Editing a nanobody against a Clostridium PA14 domain

The target was a PA14 domain-containing protein from Clostridium, possibly just one domain of the full protein. The site lay mostly on its strands, where charged side chains surrounded exposed valines. All structures and binding outcomes here came from computation, and none was measured.

Target: MHRSINNVKNENIGYSEEAITNTTNNIQQDFKINIHNGKGFYETGTNNSFWSSLIITAKIFQPQNGVWDIVIRDKSKRNLVVYENHNVVHDKEISFKYKTGLKVNLIIEATWTQTKDTTLCGEISINY

Starting nanobody: QVQLQESGGGLVQAGGSLRLSCAASGNISSFAAAGWYRQAPGKEREFVAGITALGGTNYADSVKGRFTISRDNAKNTVYLQMNSLKPEDTAVYYCAVGYFYGKWKAEDYDYWGQGTQVTVSS

In silico complex, binder last:
């Protein structure tokens, strides 16, 4: 089990367990993001070879209230923003295709307008 | 660290046009939001226009239909095309960028330019 250490301001960084990978992989991970001052992020990725396009899906399970701004970045491309959705609510699946090279290293950033700290829980799947 | 420099301001007659530029010292594609604010003497700074990393735009009601925000990633530059200018548009215009998206709130921008004066005469 690996932990991301990229957010020094957020002492609790989201965890994931990587699914077993093969040539027909669906990689699914649960995440928890500690939200501080309305912001937080989660890092995930794989060193598997990918071809053509990935289908990346994500969904928030908790909290069940609020509207989130979700930005997803490719860390291996200098944090290039590759997806954004500014109307994400509980249980709304978000999905996008992304063509990448030999590996994908994604940062999921979540913001909302509330200042109270919370834990944002959800799942992300990488399908190819 | 990013530095922002605005240019393109000046004096223009009402009904005229100006194009403001905001040149960044670094890659702006990694910032989730970029925008323009303005402040007239004796008034609070106000939102004018914003653009997200993937091109979503938002405008203050007072400038909709007259102003257009755009960006050029190859030049690391954000633009504000201002048409049909009115004396009420007179202000110092500031460019800003933010790593996180904060629904265009000024406090959520990480870097600000020094401003460029726009003066619209009647």
């Amino acid at each position: 089990m690996h932990r991301s250490i990229n957010n020094v301001k957020n002492e609790n960084i989201g965890y994931s367990e990587e699914a077993i990978t093969n040539t027909t992989n669906n990689i699914q991970q649960d995440f928890k993001i500690n939200i501080h001052n309305g912001k937080g992020f989660y890092e995930t990725g794989t060193n598997n070879s990918f071809w053509s396009s990935l289908i990346i899906t994500a969904k928030i399970f908790q909290p069940q209230n609020g509207v989130w701004d979700i930005v997803i970045r490719d860390k291996s491309k200098r944090n290039l923003v590759v997806y954004e959705n500014h109307n994400v609510v509980h249980d709304k699946e978000i999905s996008f295709k992304y063509k990448t090279g030999l590996k994908v290293n994604l940062i999921i950033e979540a913001t909302w307008t509330q200042t109270k700290d919370t834990t944002l829980c959800g799942e992300i799947s990488i399908n190819y | 660290q990013v530095q922002l420099q605005e240019s393109g301001g000046g004096l223009v007659q009402a009904g005229g046009s100006l194009r403001l530029s905001c040149a960044a010292s670094g890659n702006i594609s990694s910032f989730a939001a970029a925008g323009w604010y303005r402040q007239a003497p004796g008034k609070e700074r106000e939102f004018v226009a914003g653009i997200t990393a993937l091109g979503g735009t938002n405008y203050a009601d007072s400038v909709k239909g007259r102003f257009t925000i755009s960006r050029d990633n190859a030049k690391n530059t954000v633009y504000l095309q201002m048409n049909s200018l009115k004396p009420e548009d007179t202000a110092v215009y500031y460019c800003a960028v933010g790593y996180f998206y904060g629904k265009w709130k000024a406090e959520d921008y990480d870097y600000w330019g020094q401003g460029t004066q726009v003066t619209v005469s009647s």

Numbering ran sequentially along each chain, without an antibody scheme. Initially, the nanobody's CDR1 met target Arg73 and Asn79, its CDR2 covered target Val81, Tyr83 and Glu84, and its CDR3 spanned target Lys39, Asp69, Arg73, His86 and Glu109. Each step edited the nanobody's best version so far, the parent sequence, and was compared with it.

The first step was F100W, in CDR3, where phenylalanine rested against target Lys39 and Glu109. It was predicted to boost binding and was kept. The pose shifted, and tryptophan added target Ile13 and Thr111 to those contacts, probably because its broader ring covered more surface.

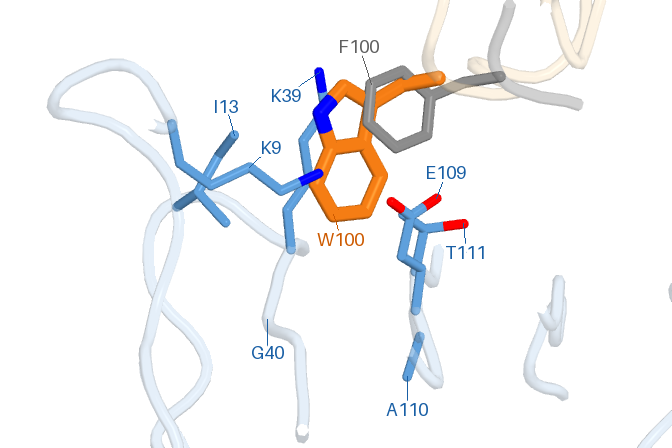
F100W beside target Ile13, Lys39, Glu109 and Thr111, with the old side chain gray, the new one orange and the target blue. In every panel, a dashed line is a polar contact in that particular model; the text follows the consensus of the predictions, so the two can differ.

Step two combined T52S in CDR2 with G98A, K103R and A106P in CDR3. Thr52 hydrogen-bonded to target Glu84, Lys103 formed a salt bridge with target Asp69 and touched Thr113, and the other two had no steady contact. The set scored above the parent sequence and replaced it. Serine kept the hydrogen bond, arginine kept both partners, and the nanobody's Trp100 gained a hydrogen bond to target Thr111. Alanine and proline may have stiffened the loop, but no edit could be credited alone.

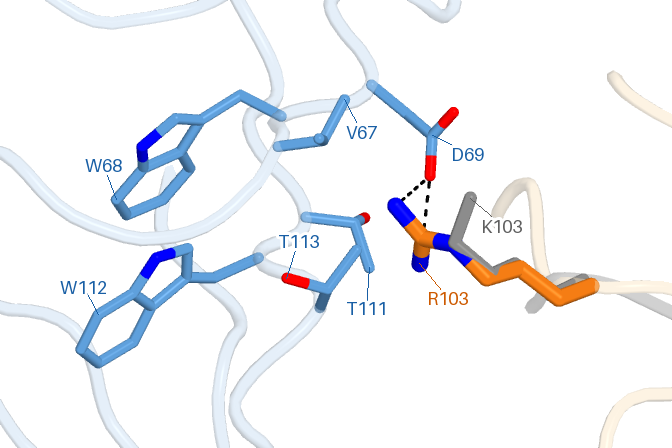
K103R near target Asp69, Thr111 and Thr113.

Step three brought S30D and A32N to CDR1, and Y99N and Y101N to CDR3. Ser30 and Tyr99 both engaged target Arg73 and Asn79, Ala32 grazed Arg73 and Val81, and Tyr101 lay against target Asp69 and His86. The predicted effect was strongly deleterious, leaving no reliable pose. Losing two aromatic rings plausibly removed too much contact surface.

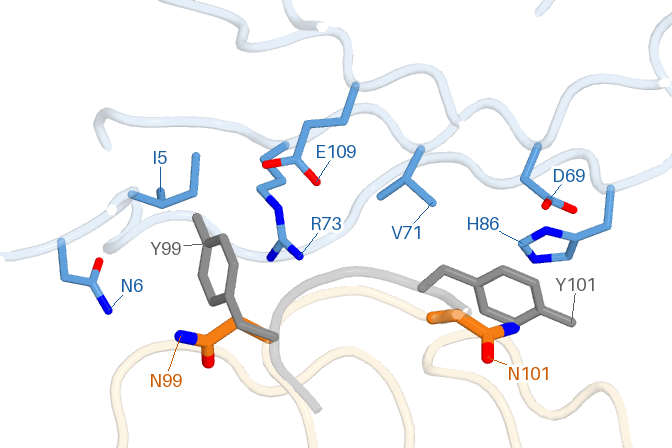
Y99N and Y101N overlaid on the parent pose, near target Asp69, Arg73 and His86.

Step four, R103A, changed only the arginine that paired with target Asp69 and touched Thr113. It was predicted to destabilize the complex severely, and the nanobody could no longer be placed with confidence. Alanine has neither charge nor reach, so the salt bridge was probably an anchor.

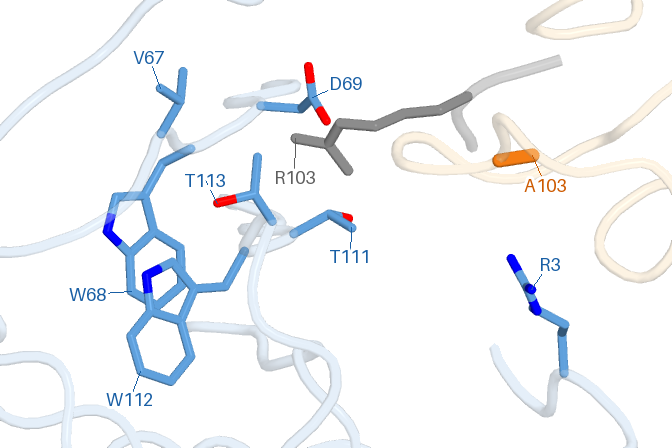
R103A overlaid on the parent pose, near target Asp69 and Thr113.

Step five made S30E, A32S, S52R and D108E. Ser30 met target Arg73 and Asn79, Ala32 brushed Arg73 and Val81, Ser52 bonded to Glu84, and Asp108 by now had no steady partner. The variant scored far below the parent sequence. Glu30 lost target Asn79, Arg52 leaned on target Glu84 and His86 without the hydrogen bond, and the nanobody's Arg103 left Thr113. Small residues may have fitted better at 30 and 52.

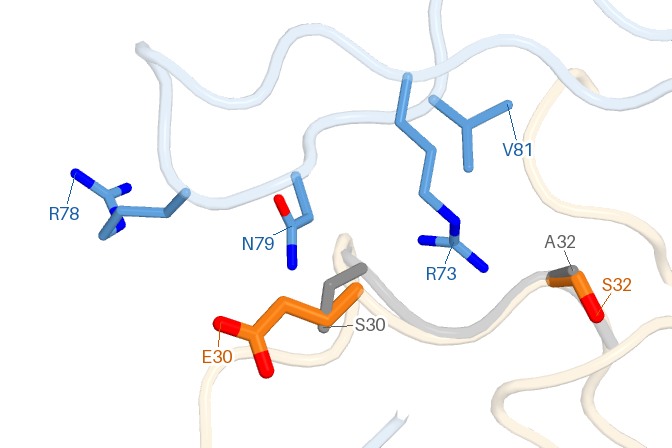
S30E and A32S near target Arg73, Asn79 and Val81.

In step six, G56R replaced a CDR2 glycine that just reached target Glu84. It was predicted to be neutral and was not kept. Arginine settled against target His86 but formed no salt bridge, so the extra contact apparently added little.

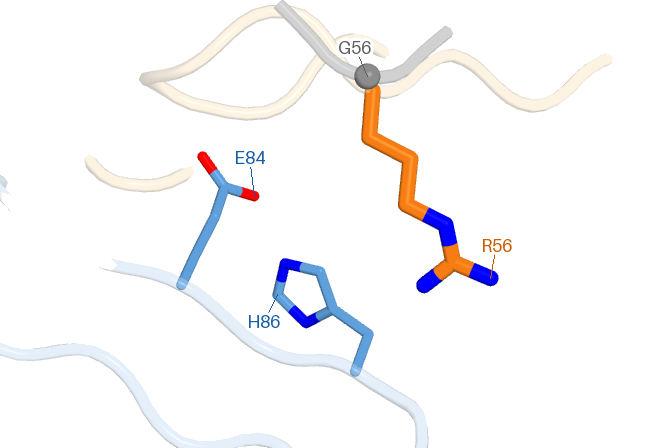
G56R near target Glu84 and His86.

Step seven, A34M, altered a CDR1 residue with no steady target contact. It scored level with the parent sequence, which stayed. The pose shifted, but methionine found no partner either.

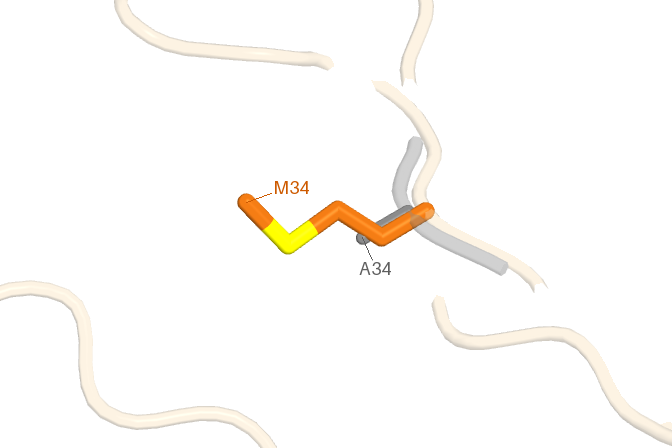
A34M, with no target residue close enough to draw.

Step eight joined S30P, L54F, Y99L and R103P. Ser30 and Tyr99 held target Arg73 and Asn79, and Arg103 held Asp69. Leu54 covered target Val81, Tyr83 and Glu84, also bonding to Glu84 through its backbone. These edits were predicted to diminish binding sharply, and no dependable pose emerged. Removing the salt bridge might have sufficed, and two prolines may also have strained the loops.

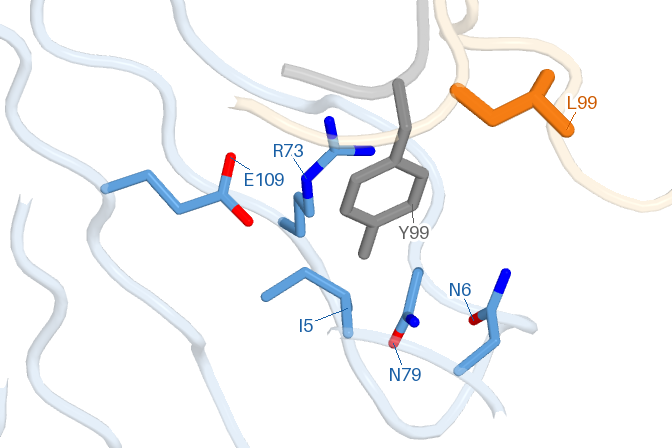
Y99L overlaid on the parent pose, near target Arg73, Asn79 and Glu109.

Step nine tried A53L, L54Y, Y101F and R103V. Ala53 and Leu54 shared target Val81, while Tyr101 and Arg103 shared target Asp69. The result scored far below the parent sequence, with its placement uncertain. Valine could not pair with an acid, and the bulkier CDR2 may have been crowded.

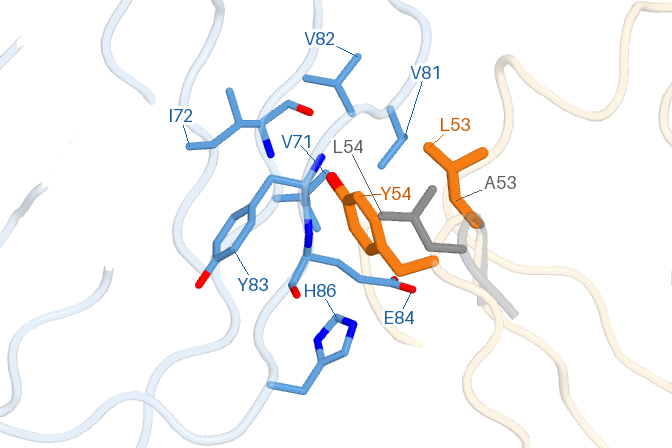
L54Y and A53L overlaid on the parent pose, near target Val81, Tyr83 and Glu84.

Step ten revisited A34M, adding G102N and E107G in CDR3. None of the old residues steadily touched the target. The trio was predicted to be beneficial and became the parent sequence. The new residues made no steady contacts either, so the gain had no direct explanation. Since A34M alone had been neutral in prediction, the CDR3 edits or the combination probably mattered, perhaps through loop shape.

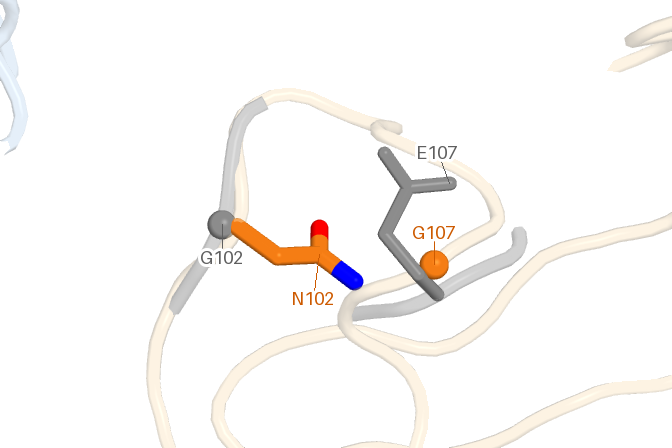
E107G and G102N, with no target residue close enough to draw.

Step eleven comprised L54I, Y99W and Y101H. Leu54 sat on target Val81, Tyr83 and Glu84, Tyr99 now hydrogen-bonded to target Arg73, Asn79 and Glu109, and Tyr101 met Asp69 and His86. Conservative as they looked, the edits were predicted to destabilize the complex greatly, and gave no trustworthy pose. Exact shape and hydrogen-bond geometry may have mattered more than chemical class.

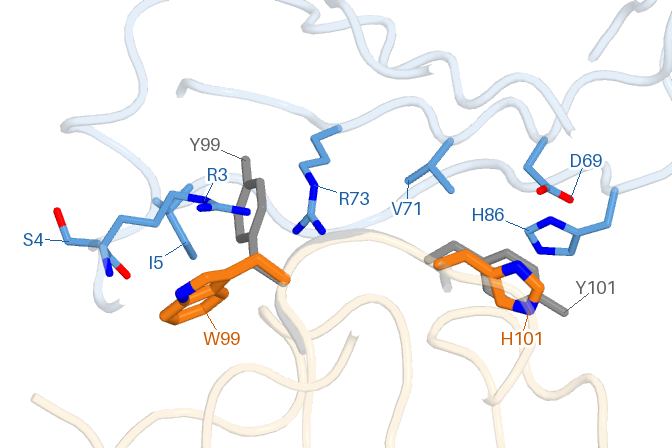
Y99W and Y101H overlaid on the parent pose, near target Asp69, Arg73 and His86.

Step twelve made S30Q, L54N, R103L and Y111H. Ser30 now bonded to target Arg73 and the Val81 backbone, and Leu54 covered Val81. Arg103 bonded to target Asp69 and the His86 backbone, while the nanobody's Tyr111 had no steady contact. This design scored far below the parent sequence and had no convincing pose. Again the charge facing Asp69 was gone, and asparagine probably suited the valine poorly.

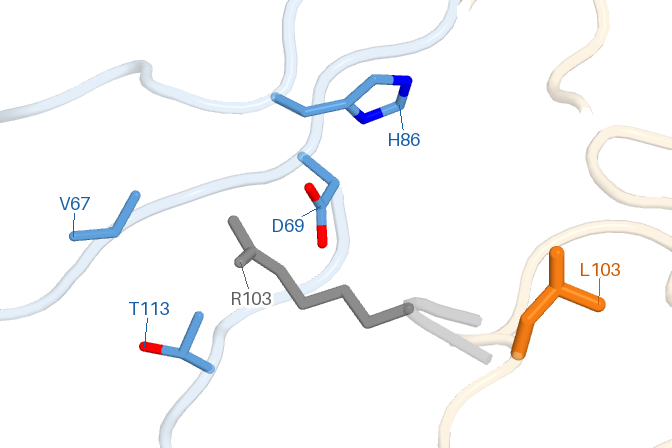
R103L overlaid on the parent pose, near target Asp69, His86 and Thr113.

Step thirteen introduced N27L, S29H, L54P and Y99F. Asn27 and Ser29, in CDR1, lacked steady contacts, whereas Leu54 bonded to target Glu84 and Tyr99 to Arg73, Asn79 and Glu109. The prediction was heavily deleterious, with the binding mode unresolved. Phenylalanine lacks the hydroxyl and proline the backbone NH, so lost hydrogen bonds were a plausible cause.

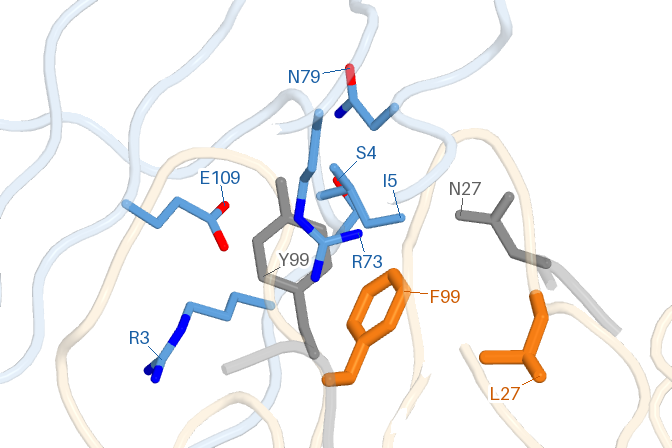
Y99F and N27L overlaid on the parent pose, near target Arg73, Asn79 and Glu109.

Step fourteen tested S29L, S30R, G55S and Y101M. Ser29 had no steady partner, Ser30 bonded to target Arg73 and Val81, Gly55 skimmed Glu84, and Tyr101 touched Asp69 and His86. The set was predicted to diminish binding greatly. Met101 kept its partners and Leu29 reached target Leu80, but Arg30 lost Val81 and approached target Arg78, while the nanobody's Tyr99 lost its bond to Asn79. Repulsion between the arginines may have contributed.

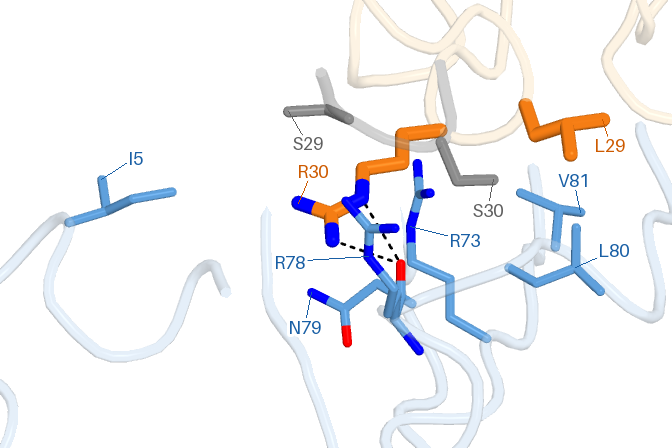
S30R and S29L near target Arg73, Arg78 and Leu80.

Step fifteen applied S29I, A53Y, G55R and W100E. Ser29 lacked a steady contact, Ala53 touched target Val81, Gly55 grazed Glu84, and Trp100 lay on target Lys39, Gly40 and Glu109. It scored far below the parent sequence, without a credible pose. Glutamate probably suffered from both losing the ring and facing the target's Glu109, though other edits could have contributed.

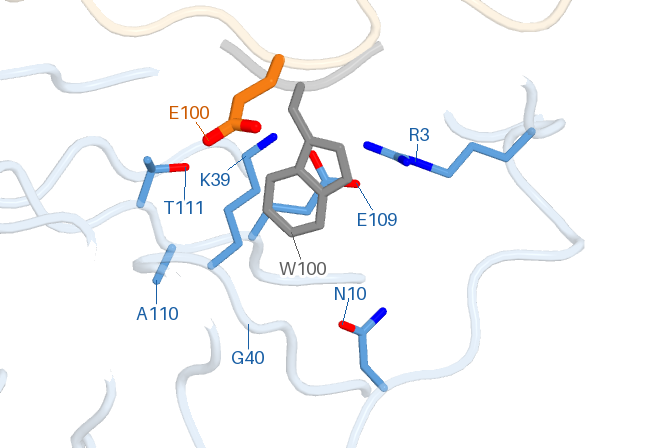
W100E overlaid on the parent pose, near target Lys39, Gly40 and Glu109.

The best design came from step ten and carried A34M, T52S, G98A, F100W, G102N, K103R, A106P and E107G. It scored far above the start, with a confidently predicted interface.

Final nanobody: QVQLQESGGGLVQAGGSLRLSCAASGNISSFAAMGWYRQAPGKEREFVAGISALGGTNYADSVKGRFTISRDNAKNTVYLQMNSLKPEDTAVYYCAVAYWYNRWKPGDYDYWGQGTQVTVSS

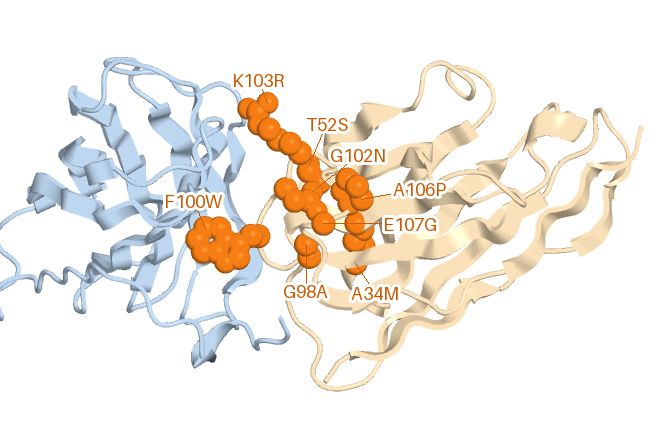
The final complex, with the target pale blue, the nanobody pale orange and its changed side chains as orange spheres.

For this target, the predictions most clearly favored a long, positive side chain at nanobody position 103, facing target Asp69, and tryptophan at 100, over target Lys39 and Glu109. On the weaker evidence of combined edits, they favored tyrosine at 99 for target Arg73, Asn79 and Glu109, tyrosine at 101 against Asp69 and His86, and alanine and leucine at 53 and 54 over Val81. Small hydroxyl-bearing residues suited 30 and 52, bonding to target Val81 and Glu84 respectively. The predictions argued against removing the charge at 103, stripping the CDR3 rings, enlarging 30, 52 or 53, and placing like charges beside target Arg78 or Glu109.